User: The target is the transcriptional regulator HTH-type FeoC domain-containing protein from Ignatzschineria.

Target sequence: MILIKLKAYVDREKEVPLGRLAHHFQMPEDLIANMMEHWVQKGLIQKQTSQCGQLDASLCGGCTSNCHTMAAPKATQTTVIYQAVEK

Starting nanobody sequence: EVQLLESGGGLVQPGGSLRLSCAASGRIDTIDDMAWFRQAPGKERELVSEIDDDGNPRYADSVKGRFTISRDNSKNTLYLQMNSLKPEDTAVYYCNAEIEVRGVSNYYWGQGTLVTVSS

Predicted structure:
């Protein structure tokens, strides 16, 4: 059961970005996100959505929205992270 | 060179039925999970149903009670019986399987088979 394997992977890793799930299971991110909603709706996995590209470069590993001359500002990035639900 | 080949798609009227098949061929040591996915025009691909190697099925809520997944491990073949078809079931249906070849497991995809439900 791929749904069960997805949950087991998140439970083992504790906190997993959507991109890492997609890479591990060799499936597109949108497909993985659709399947993970099953567990999120049951409250058995927590979904966090992070916004990156505002004024906080530390959250995005050095993302800067307005370096004066050289860095093109990135649009706000949405990063989806899945977390295991502790007892 | 593992291949998954879907068949059984076609045009059917609302309320009709179709049976999809997916045959796995090539050098296969074992097949674990098998699944049907679908992608409607302009939408993301979604999981329709899955079945493990013991034959335990699971269904998306949108198809539960109308679709039946099954597999024949002696033929390495996956089936989807689709009953009470609706226009919203119109999509390309994809076979997916977790297959072990020489001790390495990967997920394999078929080419897809088109199902059109229209009056």
């Amino acid at each position: 059961m791929i749904l069960i394997k997805l949950k087991a992977y998140v439970d083992r890793e504790k906190e997993v970005p959507l991109g890492r799930l997609a890479h591990h299971f060799q499936m597109p991110e949108d497909l993985i996100a659709n399947m993970m909603e099953h567990w999120v709706q049951k409250g058995l996995i927590q979904k966090q959505t992070s916004q990156c590209g505002q004024l906080d470069a530390s959250l995005c590993g050095g993302c800067t929205s307005n370096c004066h001359t050289m860095a093109a500002p990135k649009a706000t990035q949405t990063t989806v992270i899945y977390q295991a639900v502790e007892k | 060179e593992v291949q998954l080949l879907e068949s059984g798609g076609g045009l059917v009227q609302p309320g009709g039925s179709l049976r999809l098949s997916c045959a796995a061929s090539g050098r296969i040591d074992t097949i674990d999970d098998m699944a049907w996915f679908r992608q409607a025009p302009g939408k993301e691909r979604e999981l329709v149903s899955e079945i493990d190697d013991d034959g335990n099925p699971r269904y998306a809520d949108s198809v539960k009670g109308r679709f039946t997944i099954s597999r024949d491990n002696s033929k390495n073949t996956l089936y989807l019986q689709m009953n009470s078809l609706k226009p919203e079931d119109t999509a390309v249906y994809y076979c997916n399987a977790e297959i072990e070849v020489r001790g390495v497991s990967n997920y394999y995809w078929g080419q897809g088979t088109l199902v059109t439900v229209s009056s």

Reply: All structures and binding effects here are computed rather than measured, so they may be mistaken.

User: The first trial changes the binder's glutamate 50 to phenylalanine, numbering straight along the chain. In CDR2, Glu50 lies against the target's Met1 and Ile2 and hydrogen bonds to the backbone of Ile2 and Leu3. What happens?

Reply: The result is a predicted loss, and the binder can no longer be placed reliably. A carboxylate can accept hydrogen bonds from exposed backbone NH groups, a role that a phenyl ring probably cannot replace.

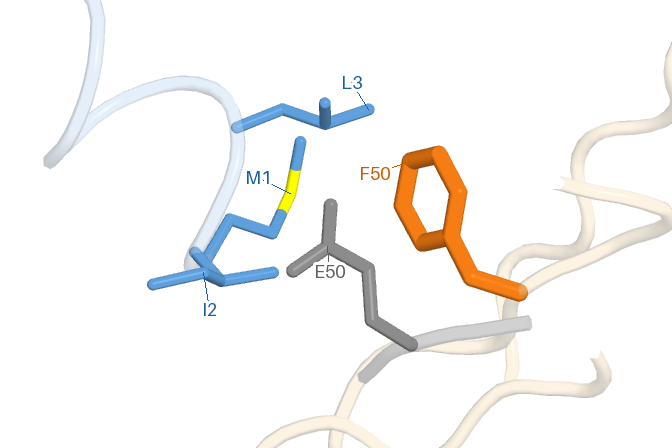
Glutamate 50 to phenylalanine beside the target's Met1, Ile2 and Leu3, with the old side chain gray, the new one orange and target residues blue. In every panel, a dashed line is a polar contact in that particular model; only those that persist from model to model count as bonds in the text.

User: What about proline 57 to tryptophan? This CDR2 proline only grazes the target's Met1.

Reply: It brings a predicted gain and becomes the current lead. Trp57 also just grazes Met1, while the binder's Arg58 loses its contact with that residue. The contacts don't explain the improvement.

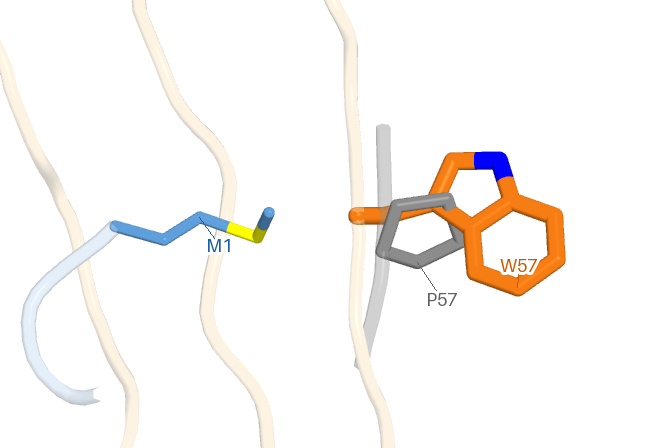
Proline 57 to tryptophan, near the target's Met1.

User: Also in CDR2, Asp52 lightly brushes the target's Met1. How does aspartate 52 to arginine fare?

Reply: A large predicted loss follows, with no dependable binding arrangement. A long, positive side chain may be unwelcome near the target's amino terminus, which is itself positive.

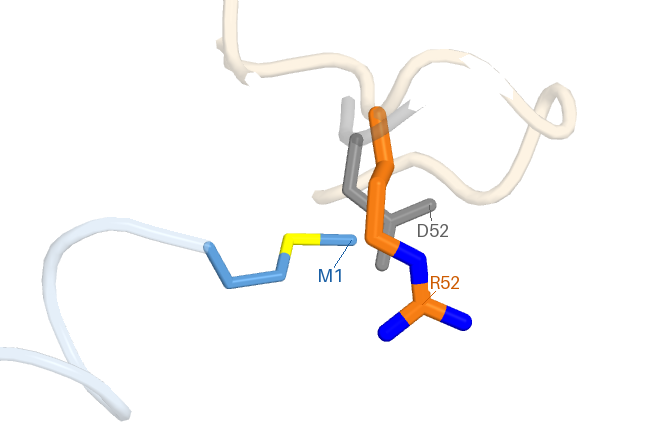
Aspartate 52 to arginine, near the target's Met1.

User: Now take aspartate 33 to isoleucine, arginine 58 to glycine and tyrosine 107 to serine. Asp33 in CDR1 touches the target's Met1, hydrogen bonds to the backbone of Met1 and Ile2, and forms a salt bridge with Lys5. Arg58 rests on the target's Leu3, and Tyr107 in CDR3 on its Ile2, Phe25 and Met27.

Reply: Together they give a large predicted loss, and the modelled complex becomes uncertain. Isoleucine cannot make aspartate's polar bonds, and glycine and serine offer far less packing surface, but the blame cannot be divided.

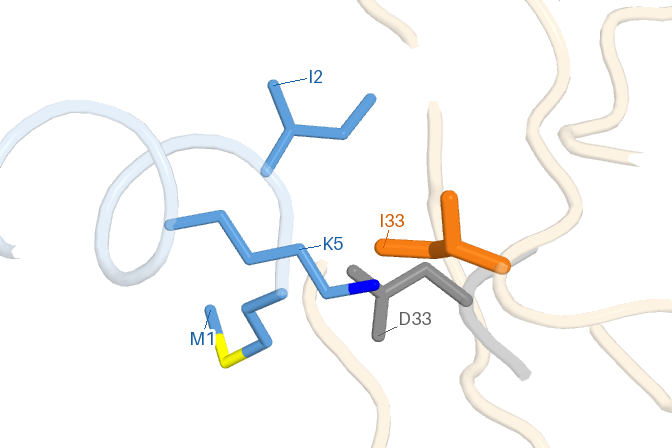
Aspartate 33 to isoleucine, with the target's Met1, Ile2 and Lys5.

User: What if the only substitution is aspartate 33 to tyrosine, at that same link to the target's first residues and Lys5?

Reply: That is a predicted loss. Tyr33 leans on Met1 and Lys5 without the backbone hydrogen bonds or salt bridge. The binder's Asp32 loses its own bridge to Lys5, and its Phe37 leaves the target's Ile2 and Met35. New contacts from the binder's Asp52 and Trp109 don't compensate, suggesting that position 33 needs a compact negative group.

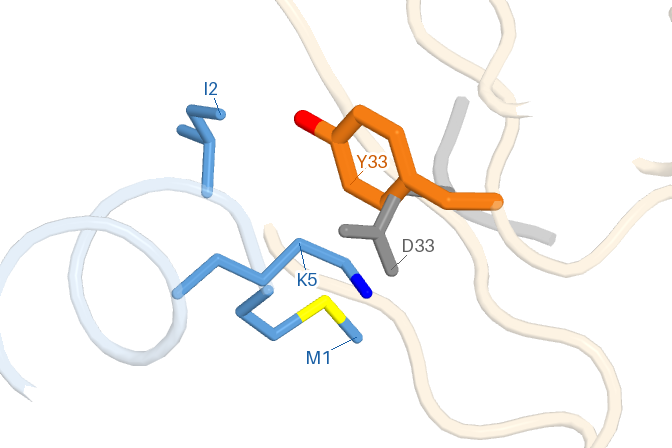
Aspartate 33 to tyrosine, with the target's Met1, Ile2 and Lys5.

User: Consider aspartate 33 to asparagine, arginine 58 to lysine and asparagine 106 to lysine. Asp33 and Arg58 start with the same contacts as before, and Asn106 in CDR3 hydrogen bonds to the target's Gln26.

Reply: The combination comes out as a predicted loss. Asn33 keeps a backbone hydrogen bond to the target's Met1 but loses the links to Ile2 and Lys5. Lys58 only skims the target, and Lys106 has no lasting partner. The binder's Phe37 and Leu47 also lose hydrophobic contacts, though new hydrogen bonds form elsewhere. The missing charge at 33 is a plausible cause, but it isn't isolated.

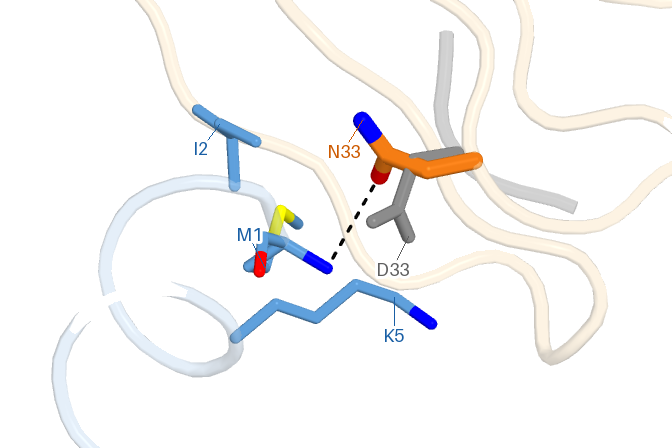
Aspartate 33 to asparagine, with the target's Met1, Ile2 and Lys5.

User: And arginine 58 to tyrosine alone, where the arginine rests on the target's Leu3?

Reply: Here there is a predicted gain, and Tyr58 joins Trp57 in the current lead. It keeps the Leu3 contact, while the binder's Asp52 settles against the target's Met1 and its Glu44 hydrogen bonds to the target's Asn34. A broad, neutral ring probably covers leucine better than a flexible, charged chain does.

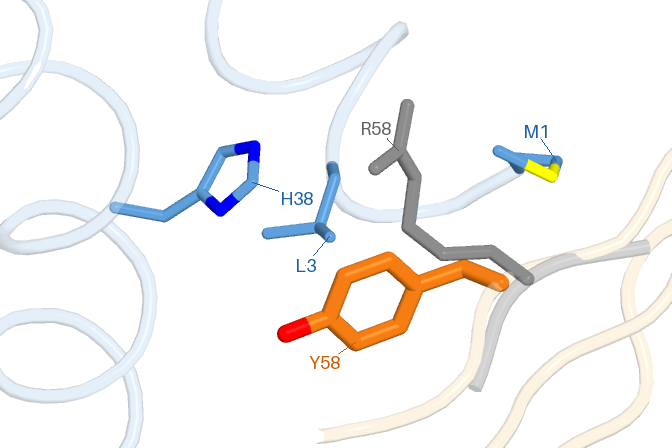
Arginine 58 to tyrosine, with the target's Met1, Leu3 and His38.

User: The next trial combines threonine 30 to glycine, aspartate 53 to glutamate, glutamate 98 to glutamine and asparagine 106 to threonine. Thr30 in CDR1 and Asp53 in CDR2 have no regular target partners. In CDR3, Glu98 forms a salt bridge with the target's Lys5, and Asn106 bonds to its Gln26.

Reply: This set yields a predicted gain, and all four enter the current lead. Gln98 holds Lys5 by a hydrogen bond, while Gly30, Glu53 and Thr106 make no persistent contact. The binder's Tyr107 also leaves the target's Phe25. These contacts don't account for the gain, but they suggest that the charge at 98 and the side-chain bond from 106 are dispensable.

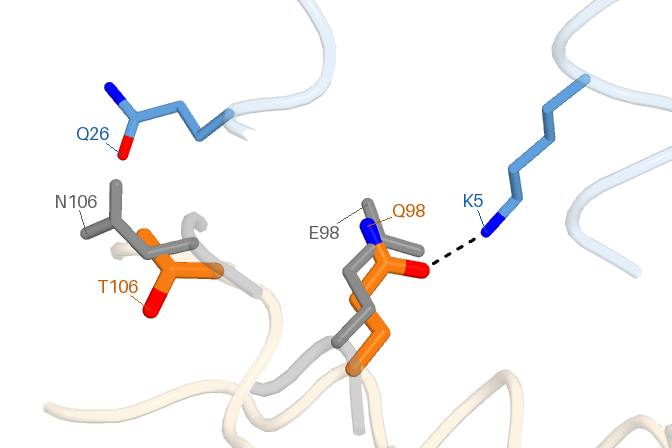
Glutamate 98 to glutamine and asparagine 106 to threonine, with the target's Lys5 and Gln26.

User: Does aspartate 29 to serine matter? This CDR1 residue has no consistent contact with the target.

Reply: The prediction is essentially unchanged, so the current lead stays. Ser29 is equally uninvolved, which probably explains why removing the charge matters so little.

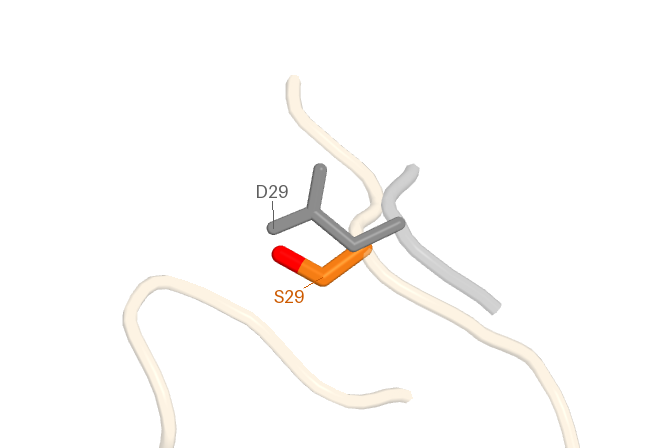
Aspartate 29 to serine, with no target residue close enough to draw.

User: How about aspartate 33 to serine, alanine 35 to phenylalanine and tyrosine 58 to histidine? Asp33 holds the target's Met1, Ile2 and Lys5, and Ala35 in CDR1 just reaches Ile2. Tyr58 now lies against the target's Leu3 and His38.

Reply: The predicted loss is large. Ser33 keeps only a hydrogen bond to Lys5, and His58 merely brushes Met1, although Phe35 does press against Ile2. The binder's Asp32 loses its salt bridge, and its Arg45 and Leu47 leave the target's Leu31 and Met35. The interface seems to loosen broadly, with no single substitution identifiable as the cause.

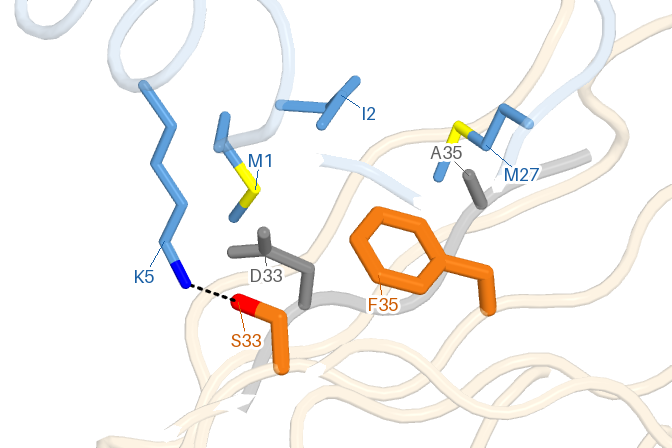
Aspartate 33 to serine and alanine 35 to phenylalanine, with the target's Met1, Ile2, Lys5 and Met27.

User: Asp32 in CDR1 forms a salt bridge with the target's Lys5. What does aspartate 32 to glutamate do?

Reply: It makes no appreciable predicted difference and isn't carried forward from this trial. Glu32 forms the same bridge, so either length of acidic side chain apparently reaches the flexible lysine.

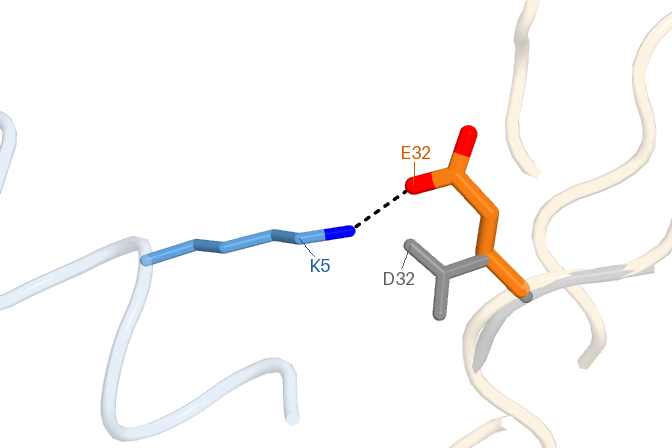
Aspartate 32 to glutamate, with the target's Lys5.

User: And glutamate 100 to aspartate, at a CDR3 position with no stable target contact?

Reply: The two designs are predicted to be about level, leaving the current lead in place. Asp100 keeps the charge and likewise finds no partner, so shortening the side chain seems immaterial.

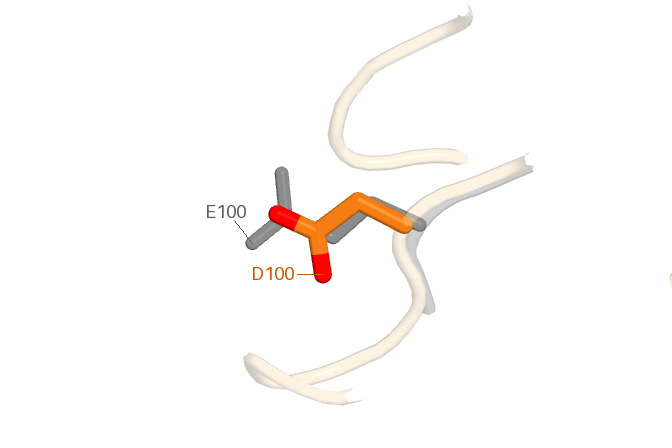
Glutamate 100 to aspartate, with no target residue near enough to show.

User: What comes of tyrosine 58 to glycine, where the ring meets the target's Leu3 and His38?

Reply: A predicted loss results. Gly58 gives up both contacts and only skims the target's Met1. Because this substitution stands alone, it supports the idea that the ring's packing contributes.

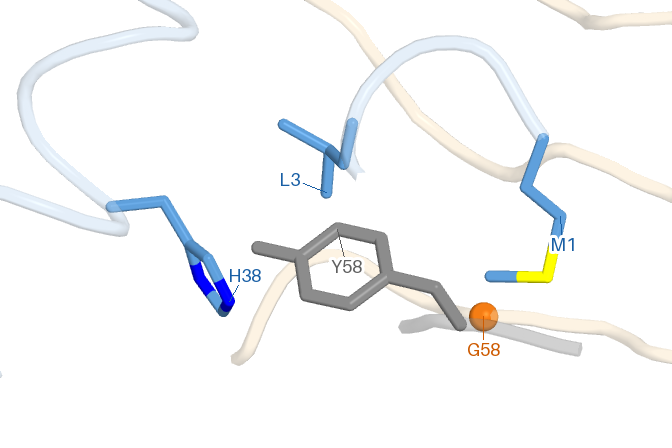
Tyrosine 58 to glycine, with the target's Met1, Leu3 and His38.

User: Take aspartate 32 to glutamine, aspartate 33 to asparagine and aspartate 52 to glutamate. Asp32 and Asp33 both pair with the target's Lys5, Asp33 also bonds to its Met1 and Ile2 backbone, and Asp52 touches Met1.

Reply: They add up to a large predicted loss. Gln32 hardly reaches Lys5, and Asn33 retains only its packing against Met1, although Glu52 gains a hydrogen bond to the Met1 backbone. With position 98 already neutral, Lys5 has no salt bridge left, which is a likely contributor.

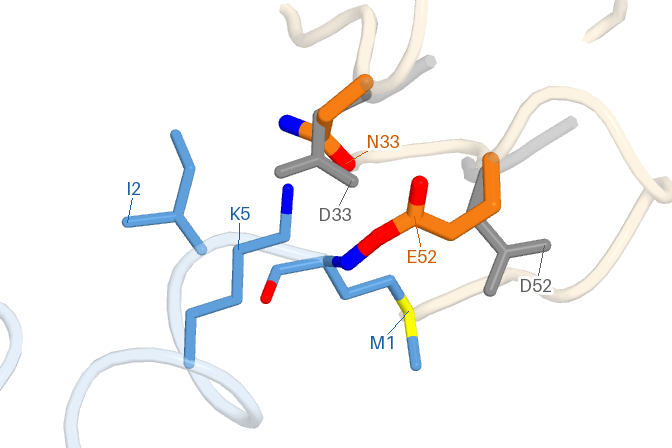
Aspartate 33 to asparagine and aspartate 52 to glutamate, with the target's Met1, Ile2 and Lys5.

User: What about glutamate 50 to valine? Glu50 still touches the target's Met1 and Ile2 and bonds to the Ile2 and Leu3 backbone.

Reply: This substitution causes a large predicted loss. Val50 touches only Met1, and new contacts from the binder's Leu47 backbone to the target's Asn34, and from Tyr58 to Met1, don't offset that. Small valine and bulky phenylalanine both fare poorly, which points to the missing carboxylate more than to size.

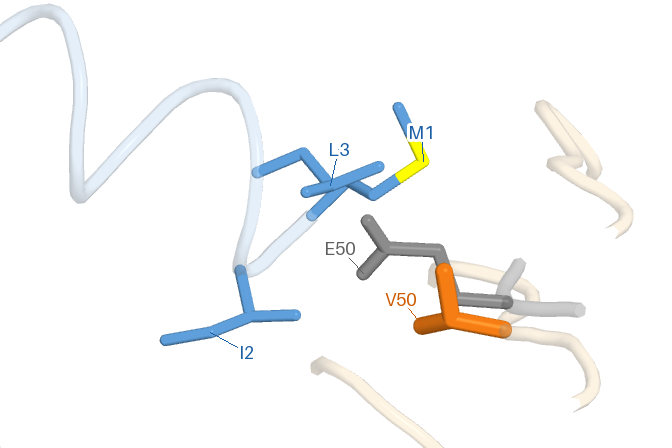
Glutamate 50 to valine, with the target's Met1, Ile2 and Leu3.

User: Suppose we combine glutamate 50 to methionine, aspartate 52 to tyrosine and asparagine 96 to valine. Glu50 has those backbone bonds, Asp52 rests on the target's Met1, and Asn96 in CDR3 lightly touches its Ile2 and Met27.

Reply: The outcome is a large predicted loss, with no trustworthy placement of the binder. Methionine approximates glutamate's length but not its hydrogen bonding, which fits the other results at 50. The other two substitutions may also contribute.

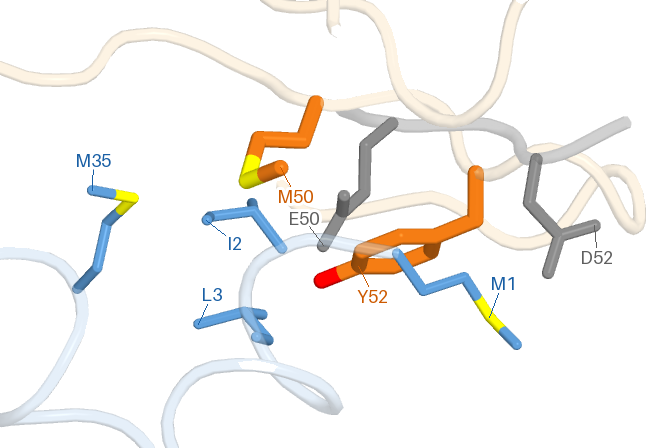
Glutamate 50 to methionine and aspartate 52 to tyrosine, with the target's Met1, Ile2, Leu3 and Met35.

User: Asn56 in CDR2 sits at the fringe of the target's Met1. How does asparagine 56 to arginine compare?

Reply: It is predicted to be roughly neutral, so the current lead keeps Asn56. Arg56 grazes the target's Met1 and Ile4, probably too lightly to matter.

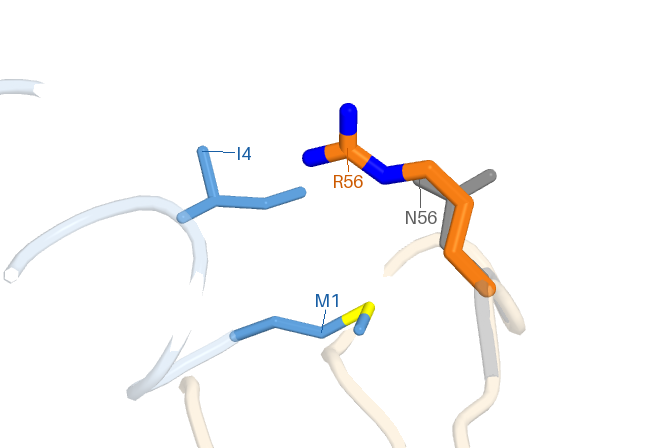
Asparagine 56 to arginine, near the target's Met1 and Ile4.

User: Then there is asparagine 56 to methionine with tyrosine 58 to asparagine and tyrosine 107 to tryptophan. Asn56 brushes the target's Met1, Tyr58 covers its Leu3 and His38, and Tyr107 meets its Ile2 and Met27.

Reply: A large predicted loss comes with this trio. Trp107 adds the target's Phe25 to its contacts, and the binder's Thr106 reaches Gln26. However, Met56 stays peripheral, Asn58 makes only glancing contacts, and Asp52 leaves Met1. Losing the ring at 58 plausibly contributes, as with glycine, but its share is unknown.

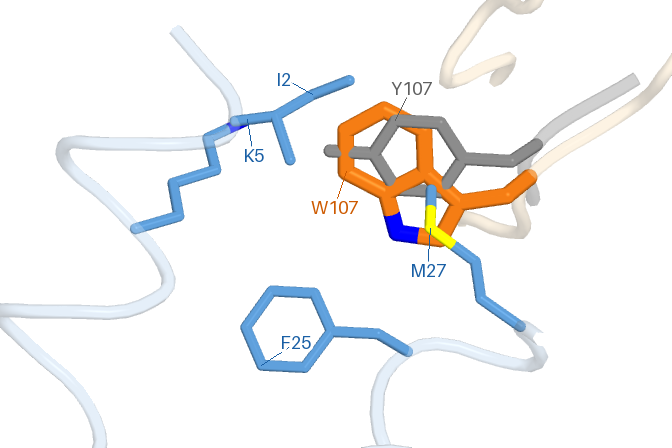
Tyrosine 107 to tryptophan, with the target's Ile2, Lys5, Phe25 and Met27.

User: How do aspartate 32 to glutamate, serine 105 to leucine and tyrosine 107 to valine do together? Asp32 pairs with the target's Lys5, Ser105 in CDR3 has no regular partner, and Tyr107 lies against the target's Ile2 and Met27.

Reply: They produce a predicted gain and pass into the current lead. Glu32 keeps the salt bridge, and the backbones of Leu105 and Val107 hydrogen bond to the target's Gln26. Val107 now rests on Gln26 instead of Ile2 and Met27, and the binder's Tyr58 adds a Met1 contact. Glu32 alone changed little, so the CDR3 pair probably helps, perhaps by repositioning the loop, though neither is tested separately.

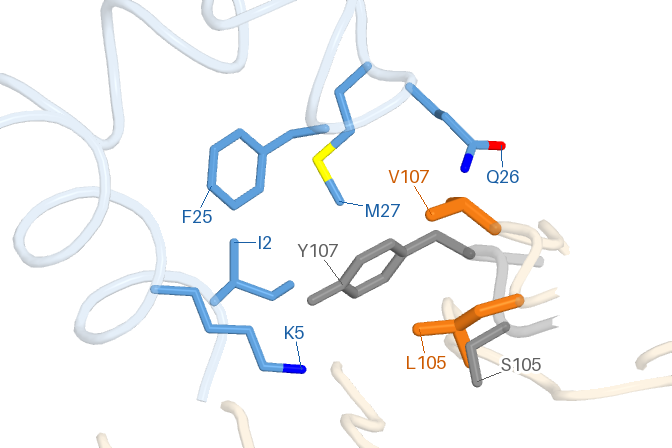
Tyrosine 107 to valine and serine 105 to leucine, with the target's Ile2, Lys5, Phe25, Gln26 and Met27.

User: Which design is best overall, and what does this target want from a binder?

Reply: The best is that current lead, a large predicted gain over the start, with a confidently modelled interface. It carries the substituted residues Gly30, Glu32, Glu53, Trp57, Tyr58, Gln98, Leu105, Thr106 and Val107.

Final sequence: EVQLLESGGGLVQPGGSLRLSCAASGRIDGIEDMAWFRQAPGKERELVSEIDEDGNWYYADSVKGRFTISRDNSKNTLYLQMNSLKPEDTAVYYCNAQIEVRGVLTVYWGQGTLVTVSS

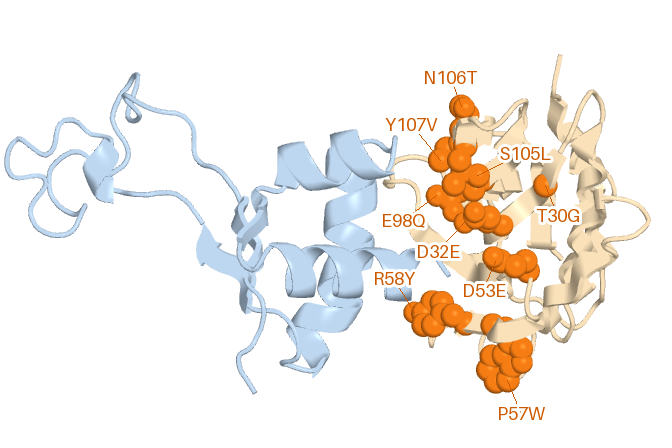
The whole final complex, with the target pale blue, the binder pale orange and side chains that differ from the start as orange spheres.

Above all, the predictions favor acidic side chains facing the start of the target chain. The binder's Asp33 and Glu50 hydrogen bond to the backbone from Met1 to Leu3, and every trial replacing either gives a predicted loss. The target's Lys5 pairs with Asp33 and with either acid at binder position 32, while neutral glutamine suffices at 98.

The predictions also favor tyrosine at 58, covering the target's Leu3 and His38, and a CDR3 whose backbone at 105 and 107 reaches its Gln26. Trp57 helps for reasons the contacts don't reveal. The framework's Phe37, Arg45, Leu47 and Trp109 pack around a hydrophobic target surface that includes Leu31 and Met35, though none is varied here.

The changes to avoid, by these predictions, are removing the carboxylate at 33 or 50, putting arginine at 52, and shrinking the side chain at 58. The single substitutions tried at the binder's peripheral positions 29, 56 and 100 make little predicted difference.